Client: Which surface of the target does the binder cover?

Consultant: The target is a glyoxalase from Pseudomonadota. An 89-residue minibinder lays its first strand along a glutamate-rich target strand and rests its second helix on a neighboring aromatic patch. All structures and binding outcomes here are computed, not measured.

Client: The target sequence is: MAKVIGLGGIFFKSKDPKALAQWYKNHLQLPVEPWGGAAFYLNNLEPIAGSSYSVWTPMSDDTDYLDPSTQPFMFNLIVDDLNEALAQVKNGGAQIIAETEESEFGRFGWFIDPDGNKVELWQPST

The starting binder is: WRTLRITRVEPPSDSDGFTVAAALQTSEGAYLEFALKDDRVRFYYSDGDREVETIVEAEDAAEYISRSPVFRRFPRLARDALLALFASR

Predicted structure:
């Protein structure tokens, strides 16, 4: 019987994919390829964040965790420095969510991107 | 922005057969505890105003976090703690 063994990618709609990709390239140094997207190879993460992992989780349809976004999803992006990343996207015009969290799992912060998507930034513990 | 800091602390000694997987204190004065016994998870929360204890089957834990009036405020923290708990089994 076949089974899922990992997350392979996320594909989502954008009002202007080229503009959105450029925004992430400019403000978060997303490694945008000529075809307009980015790939993150799992082997490259081990030296940077050895205990990091990807999460797939459904949430109740009445959750407020994605607020103020009205999108039915949230991205999580791993960053090397949370405070710098938040400052960078703020300079790019993003709405910053005022609360951040710090625990043994790392540091977390949130922003709303130009398309209105909520994005969770995660600086894993070292 | 403002940072909520969450620190692991030593749990109270009495577990009533539950193994405490995480005991956490927030910089705002809340205490959270996640404990496991067999296929059941105990969620405990305390601050200056409220004290809540709930035991659910492990398969219902994620749904409980989403709907709990106290734990829904810490959805990433609670889910990361549970992920670590079940990964250690």
């Amino acid at each position: 019987m076949a089974k899922v063994i990992g997350l392979g990618g996320i594909f989502f709609k954008s009002k202007d994919p080229k503009a959105l990709a450029q925004w992430y390239k400019n403000h978060l140094q997303l490694p945008v390829e000529p075809w307009g997207g980015a790939a993150f190879y799992l082997n490259n993460l081990e030296p940077i964040a050895g205990s990091s992992y990807s999460v797939w989780t459904p949430m109740s349809d009445d959750t407020d965790y994605l607020d103020p976004s009205t999108q039915p999803f949230m991205f999580n992006l791993i960053v090397d420095d949370l405070n710098e990343a938040l400052a960078q996207v703020k300079n790019g015009g993003a709405q910053i969510i005022a609360e951040t969290e710090e625990s043994e799992f790392g540091r977390f912060g949130w922003f709303i991107d130009p398309d209105g998507n909520k994005v969770e930034l995660w600086q894993p513990s070292t | 922005w403002r940072t909520l800091r969450i620190t692991r602390v030593e749990p109270p000694s009495d577990s009533d057969g539950f193994t405490v997987a995480a005991a956490l204190q927030t910089s705002e004065g809340a205490y959270l505890e996640f404990a496991l016994k067999d296929d059941r998870v105990r969620f405990y929360y305390s601050d200056g105003d409220r004290e809540v204890e709930t035991i659910v089957e492990a398969e219902d834990a994620a749904e409980y976090i989403s709907r709990s009036p106290v734990f829904r405020r810490f959805p990433r923290l609670a889910r990361d703690a549970l992920l670590a708990l079940f990964a250690s089994r």

Each mutant builds on the best design so far, the parent sequence. In the binder's second helix, Pro75 touches target Tyr65, while Asp80 hydrogen-bonds to target Tyr53 and contacts Phe105. Is P75G with D80L harmful or helpful?

Consultant: Harmful, apparently: predicted binding falls, and no reliable pose emerges. Glycine may loosen the helix, and leucine cannot supply that hydrogen bond.

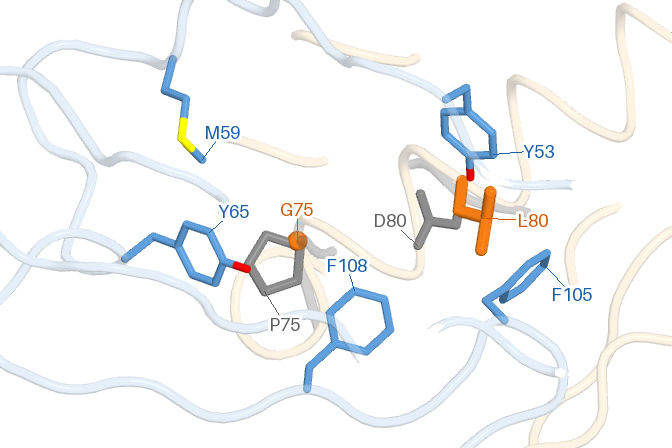
P75G and D80L are overlaid on the parent's pose near target Tyr53, Tyr65 and Phe105, with old side chains gray, new ones orange and target residues blue. These views use one predicted model apiece and draw its polar contacts as dashes; the discussion ignores those that don't recur across predictions.

Client: Binder Leu24, on the second strand, grazes target Glu104, and helical Ala81 meets target Phe105. With L24K and A81D, does the binder become less sticky?

Consultant: Yes, it is predicted to be less sticky, with its placement uncertain. A charged aspartate may be unwelcome against the aromatic ring.

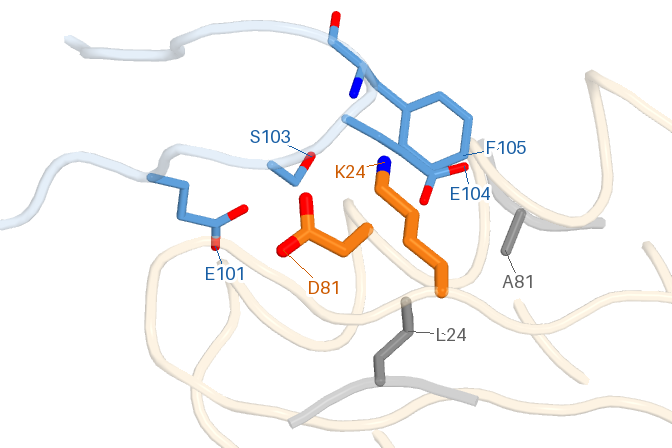
L24K and A81D are overlaid on the parent's pose near target Glu104 and Phe105.

Client: Beside Leu24, binder Ala22 has no lasting target contact. Would A22R with L24Y be worth keeping?

Consultant: Yes, predicted binding improves greatly, and this becomes the parent sequence. Arg22 forms a salt bridge with target Glu104, while Tyr24 hydrogen-bonds to and lies against that same glutamate. Binder Arg8 also settles against it. Surrounding the acid with complementary partners probably helps, though neither mutation can be credited alone.

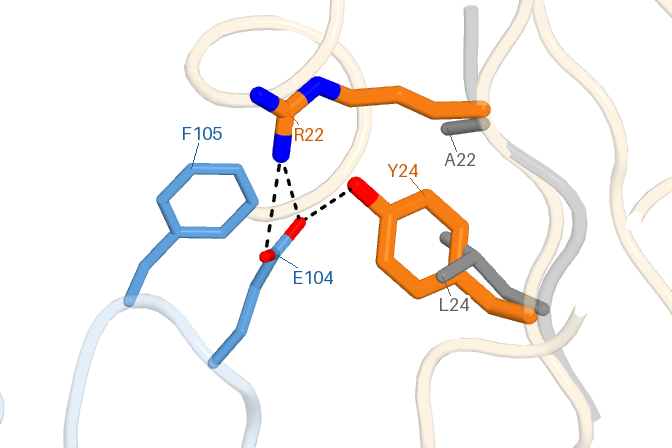
A22R and L24Y appear with target Glu104 and Phe105.

Client: In the second helix, Arg76 pairs with target Glu120 and touches Phe108 and Trp122, while Ala81 meets target Phe105. What's the likely effect of R76W with A81I?

Consultant: Likely a large loss, with no dependable complex predicted. Tryptophan forfeits the salt bridge, and both replacements may crowd the aromatic patch.

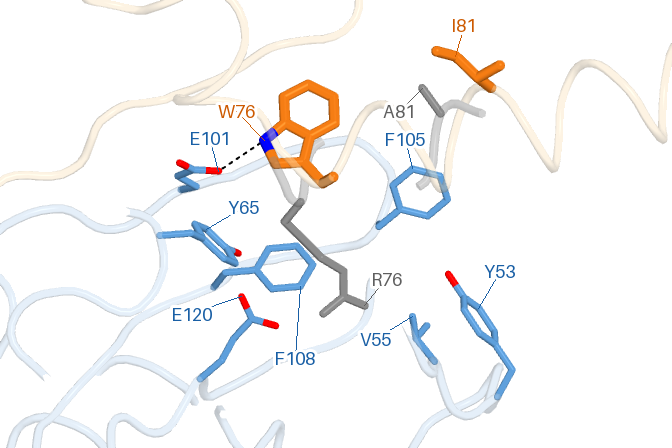
R76W and A81I appear with target Phe105, Phe108 and Glu120.

Client: On the first strand, Arg2 makes backbone hydrogen bonds to target Ala98 and Thr100. Ile6 does so to target Glu102 and touches Glu101 and Ser103. Do R2A and I6W harm or help?

Consultant: They apparently do great harm, and the modelled binder finds no clear position. A bulky tryptophan could disturb the strand pairing.

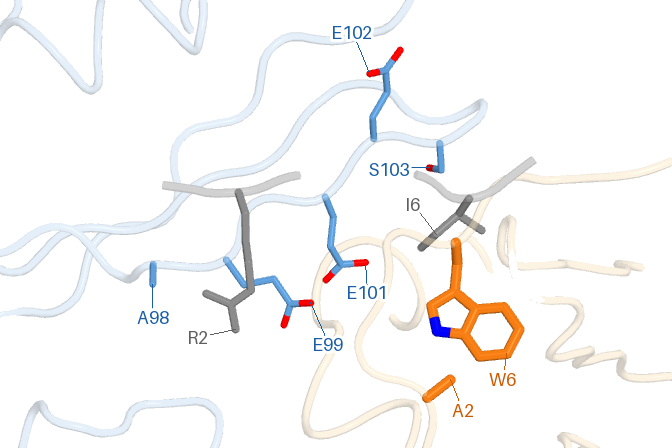
R2A and I6W are overlaid on the parent's pose near target Ala98, Glu101 and Ser103.

Client: Binder Arg2 and Leu4 pair with the target strand, Leu4 also touching Glu99. Arg22 bridges to target Glu104, and helical Arg79 meets target Thr57. Do R2E, L4Y, R22Q and R79F make the binder less sticky?

Consultant: Yes, by prediction. The backbone pairing survives and Phe79 reaches target Thr57 and Met59, but Gln22 only brushes Glu104. Losing positive charge beside an acidic strand is a plausible cause.

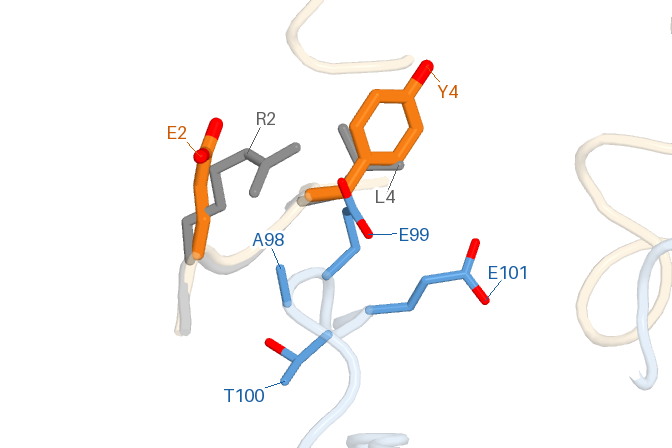
R2E and L4Y appear along target Ala98 through Glu101.

Client: Arg67, in the first helix, forms a salt bridge with target Asp62, and Ala81 sits against target Phe105. Would R67H with A81Y be worth adopting?

Consultant: No, predicted binding declines. His67 hydrogen-bonds to target Ser60 instead, and Tyr81 hardly meets Phe105. The missing charge pair or a poorly fitting ring could be responsible.

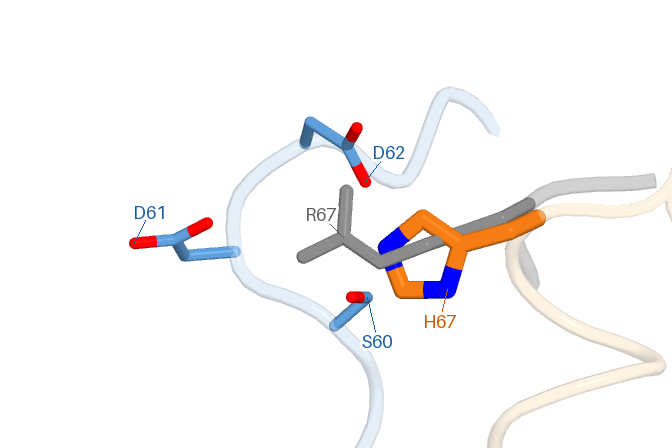
R67H appears with target Ser60, Asp61 and Asp62.

Client: On the first strand, Thr3 hydrogen-bonds to target Thr100 and Arg8 bridges to Glu104. Helical Pro75 and Leu77 touch target Tyr65 and Phe105, respectively. What's the likely effect of T3Y, R8I, P75M and L77T?

Consultant: Likely a steep loss, without a trustworthy predicted pose. Strand and helix contacts may suffer together, so no single mutation takes the blame.

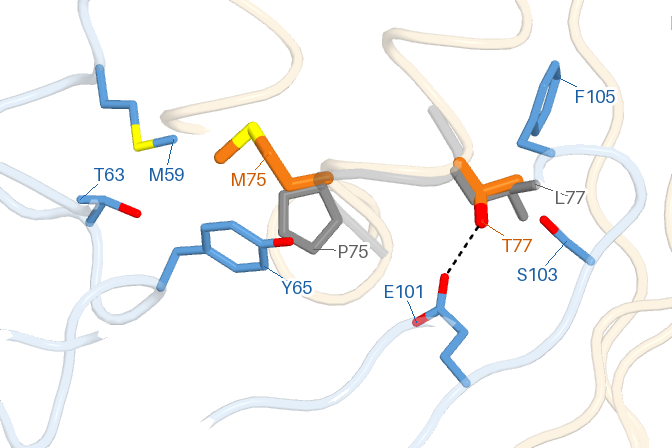
P75M and L77T appear with target Tyr65 and Phe105.

Client: Thr3 bonds to target Thr100, and binder Leu83, in the second helix, leans on target Tyr53. Is T3S with L83V harmful or helpful?

Consultant: Harmful, the predictions suggest. Ser3 only skims target Thr100 and Glu102. Val83 still meets Tyr53, but binder Asp80 no longer nestles against that ring. Threonine's methyl group may help orient its hydroxyl for bonding.

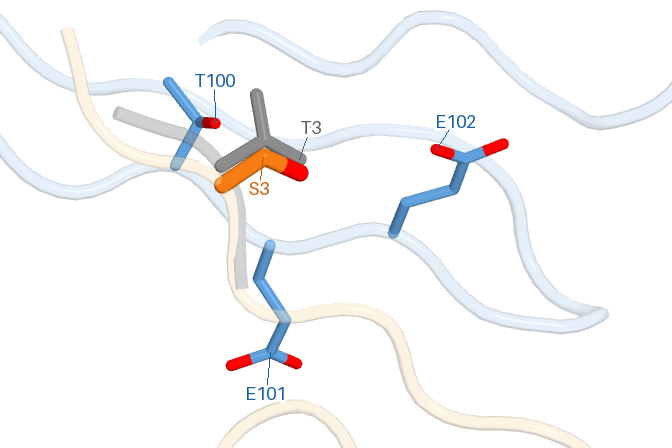
T3S appears with target Thr100, Glu101 and Glu102.

Client: Binder loop residue Arg72 bonds to target Asp62's backbone and bridges to Asp64. Leu4, Arg79 and Leu83 touch target Glu99, Thr57 and Tyr53, respectively. With L4Y, R72H, R79K and L83I, is the binder less sticky?

Consultant: No, it is predicted to be stickier, and this becomes the parent sequence. Tyr4 keeps the backbone pairing, His72 grazes Asp64, Lys79 touches target Thr57 and Met59, and Ile83 stays on Tyr53. These contacts don't readily explain the gain.

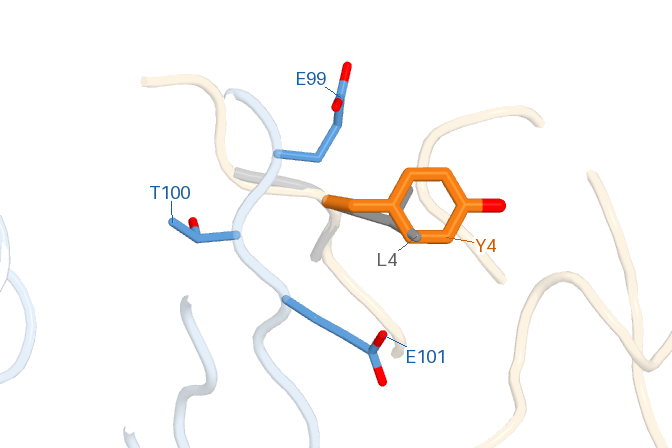
L4Y appears with target Glu99, Thr100 and Glu101.

Client: Ile6 pairs with target Glu102 and touches Glu101, while Arg22 bridges to target Glu104. Would I6K with R22Y be worth keeping?

Consultant: No, computed binding declines sharply, leaving no convincing pose. Lysine might seem suited to this acidic surface, but losing a strand-favoring isoleucine and the salt bridge probably outweighs any attraction.

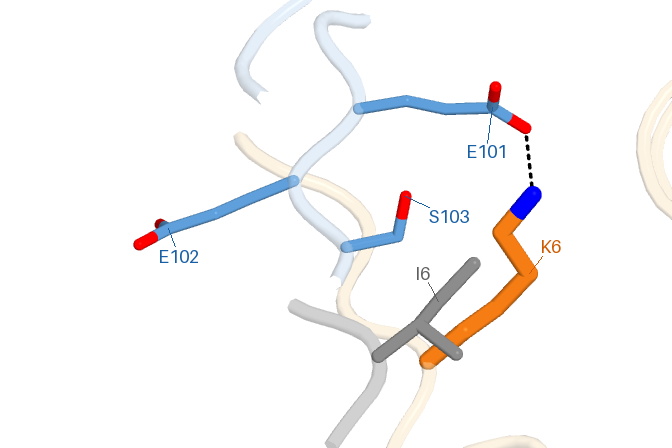
I6K appears with target Glu101, Glu102 and Ser103.

Client: At the binder's tip, Trp1 hydrogen-bonds to target Asn83 and touches Leu86, Ala87, Ala98 and Thr100. Arg5 bridges to target Glu102, Tyr24 contacts target Glu104 and Phe105, and Arg67 engages target Ser60 and Asp62. What's the likely effect of W1S, R5K, Y24E and R67S?

Consultant: Likely a large loss, with the modelled arrangement unresolved. Serine cannot fill tryptophan's space, and Glu24 may repel target Glu104.

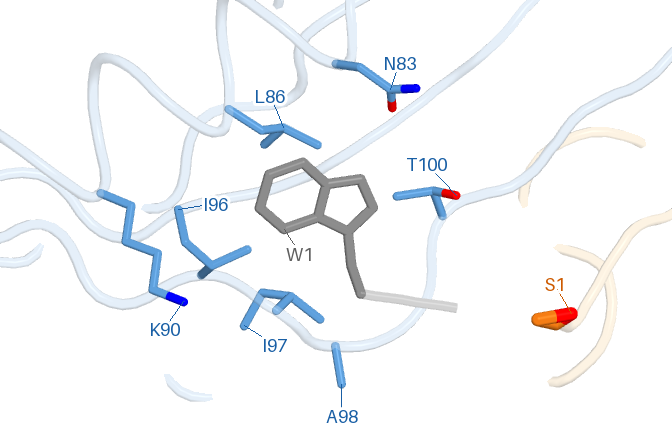
W1S is overlaid on the parent's pose near target Asn83, Leu86 and Ala98.

Client: Trp1 lies between target Asn83 and Thr100, and Ile6 against target Glu101. Are W1I and I6L together harmful or helpful?

Consultant: Harmful, going by the predictions. Ile1 touches target Ile96, Ala98, Glu99 and Thr100 but loses the helix carrying Asn83. Leu6 preserves the old contacts, so the missing indole ring seems the likelier cause.

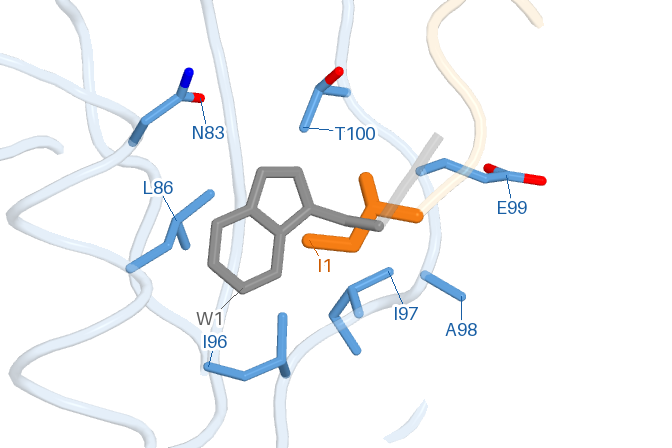
W1I appears with target Asn83, Leu86, Ile96 and Thr100.

Client: Binder Ile6 and Ile83 rest against target Glu101 and Tyr53, respectively. Does I6S with I83F reduce stickiness?

Consultant: Yes, the mutant is expected to be far less sticky, and its position is unclear. Serine may weaken the strand, while phenylalanine may be too large beside Tyr53.

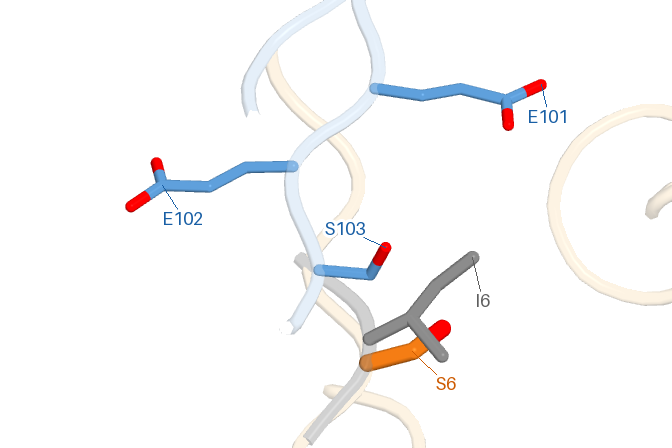
I6S appears with target Glu101, Glu102 and Ser103.

Client: Tyr4 makes only backbone bonds, to target Thr100 and Glu102, and Lys79 touches target Thr57 and Met59. Would Y4L with K79L be worth keeping?

Consultant: Yes, predicted binding improves, and both enter the parent sequence. Leu4 keeps those bonds and adds contact with target Glu99 and Glu101, while Leu79 scarcely reaches Thr57. A snugger strand may explain it, though the mutations aren't separated.

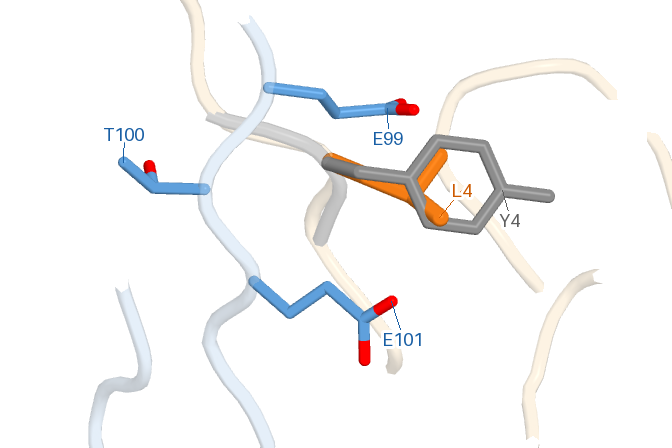
Y4L appears with target Glu99, Thr100 and Glu101.

Client: Besides its backbone pairing, Arg2 now bridges to target Glu99, and Thr3 bonds to target Thr100. What's the likely effect of R2H with T3Y?

Consultant: A large loss is predicted. His2 retains the backbone bonds without the salt bridge, and Tyr3 lies against target Thr100, Glu102 and Arg107 without the hydrogen bond. Extra contact seems a poor substitute for those polar interactions.

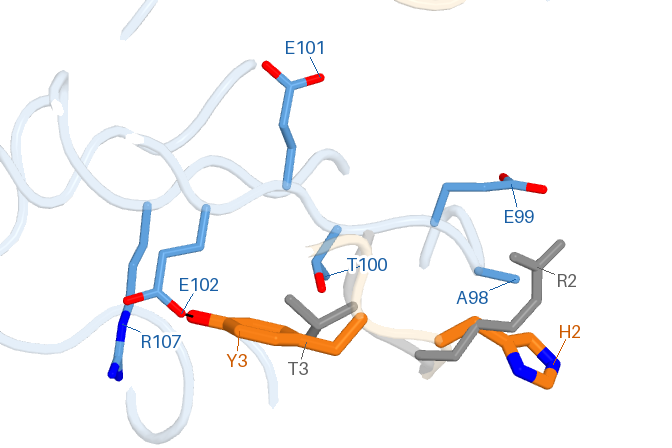
R2H and T3Y appear with target Glu99, Thr100, Glu102 and Arg107.

Client: Arg22 bridges to target Glu104, while Asp80 bonds to target Tyr53 and touches Phe105. Is R22V with D80N harmful or helpful?

Consultant: Very harmful, according to the predictions. Asn80 preserves those contacts, but Val22 has no stable partner. That points to the lost salt bridge, although removing aspartate's charge could also matter.

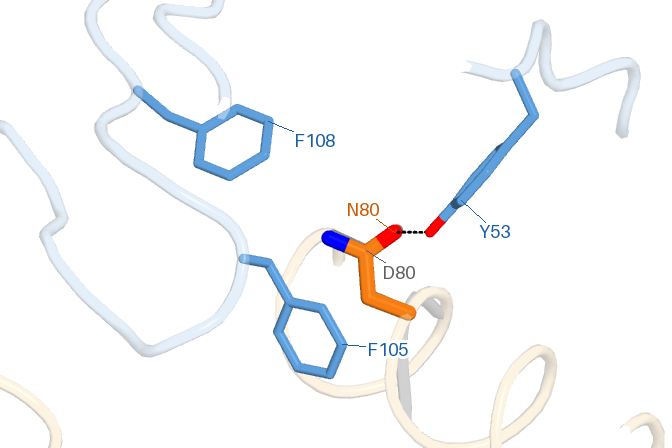
D80N appears with target Tyr53, Phe105 and Phe108.

Client: Which design comes out best overall?

Consultant: The mutant produced by Y4L and K79L. It differs from the start by A22R, L24Y, R72H, R79L and L83I, and is predicted to bind far better, with a confidently modelled interface. Its sequence is: WRTLRITRVEPPSDSDGFTVARAYQTSEGAYLEFALKDDRVRFYYSDGDREVETIVEAEDAAEYISRSPVFHRFPRLALDALIALFASR

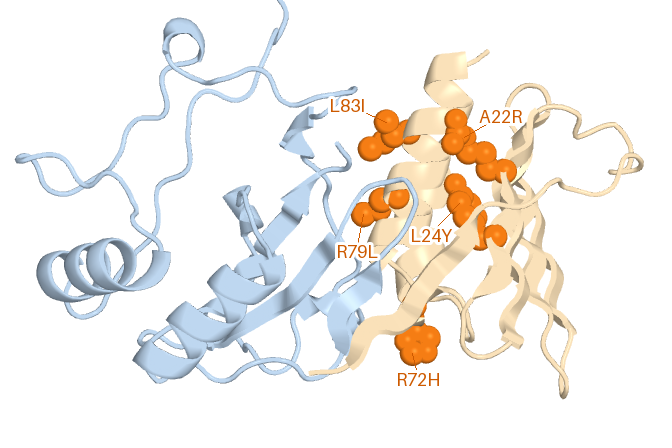
The whole complex shows the target in pale blue and the binder in pale orange, with side chains that differ from the start as orange spheres.

Client: So what does this target want from a binder?

Consultant: The predictions favor a strand paired with target Ala98 through Glu102, carrying a large aromatic Trp1 at its tip, hydrogen-bonding Thr3, and aliphatic Leu4 and Ile6. Binder Arg2 and Arg5 complement the glutamates there, while Arg8, Arg22 and Tyr24 surround target Glu104. On the binder's second helix, Pro75, Leu77, Asp80 and Ile83 cover the aromatic patch, and Arg76 pairs with target Glu120.

They disfavor removing positive charge near the acidic strand, shrinking Trp1, or adding bulk at binder positions 3, 6 and 81. Since every mutant combines mutations, each preference for a single position remains an inference.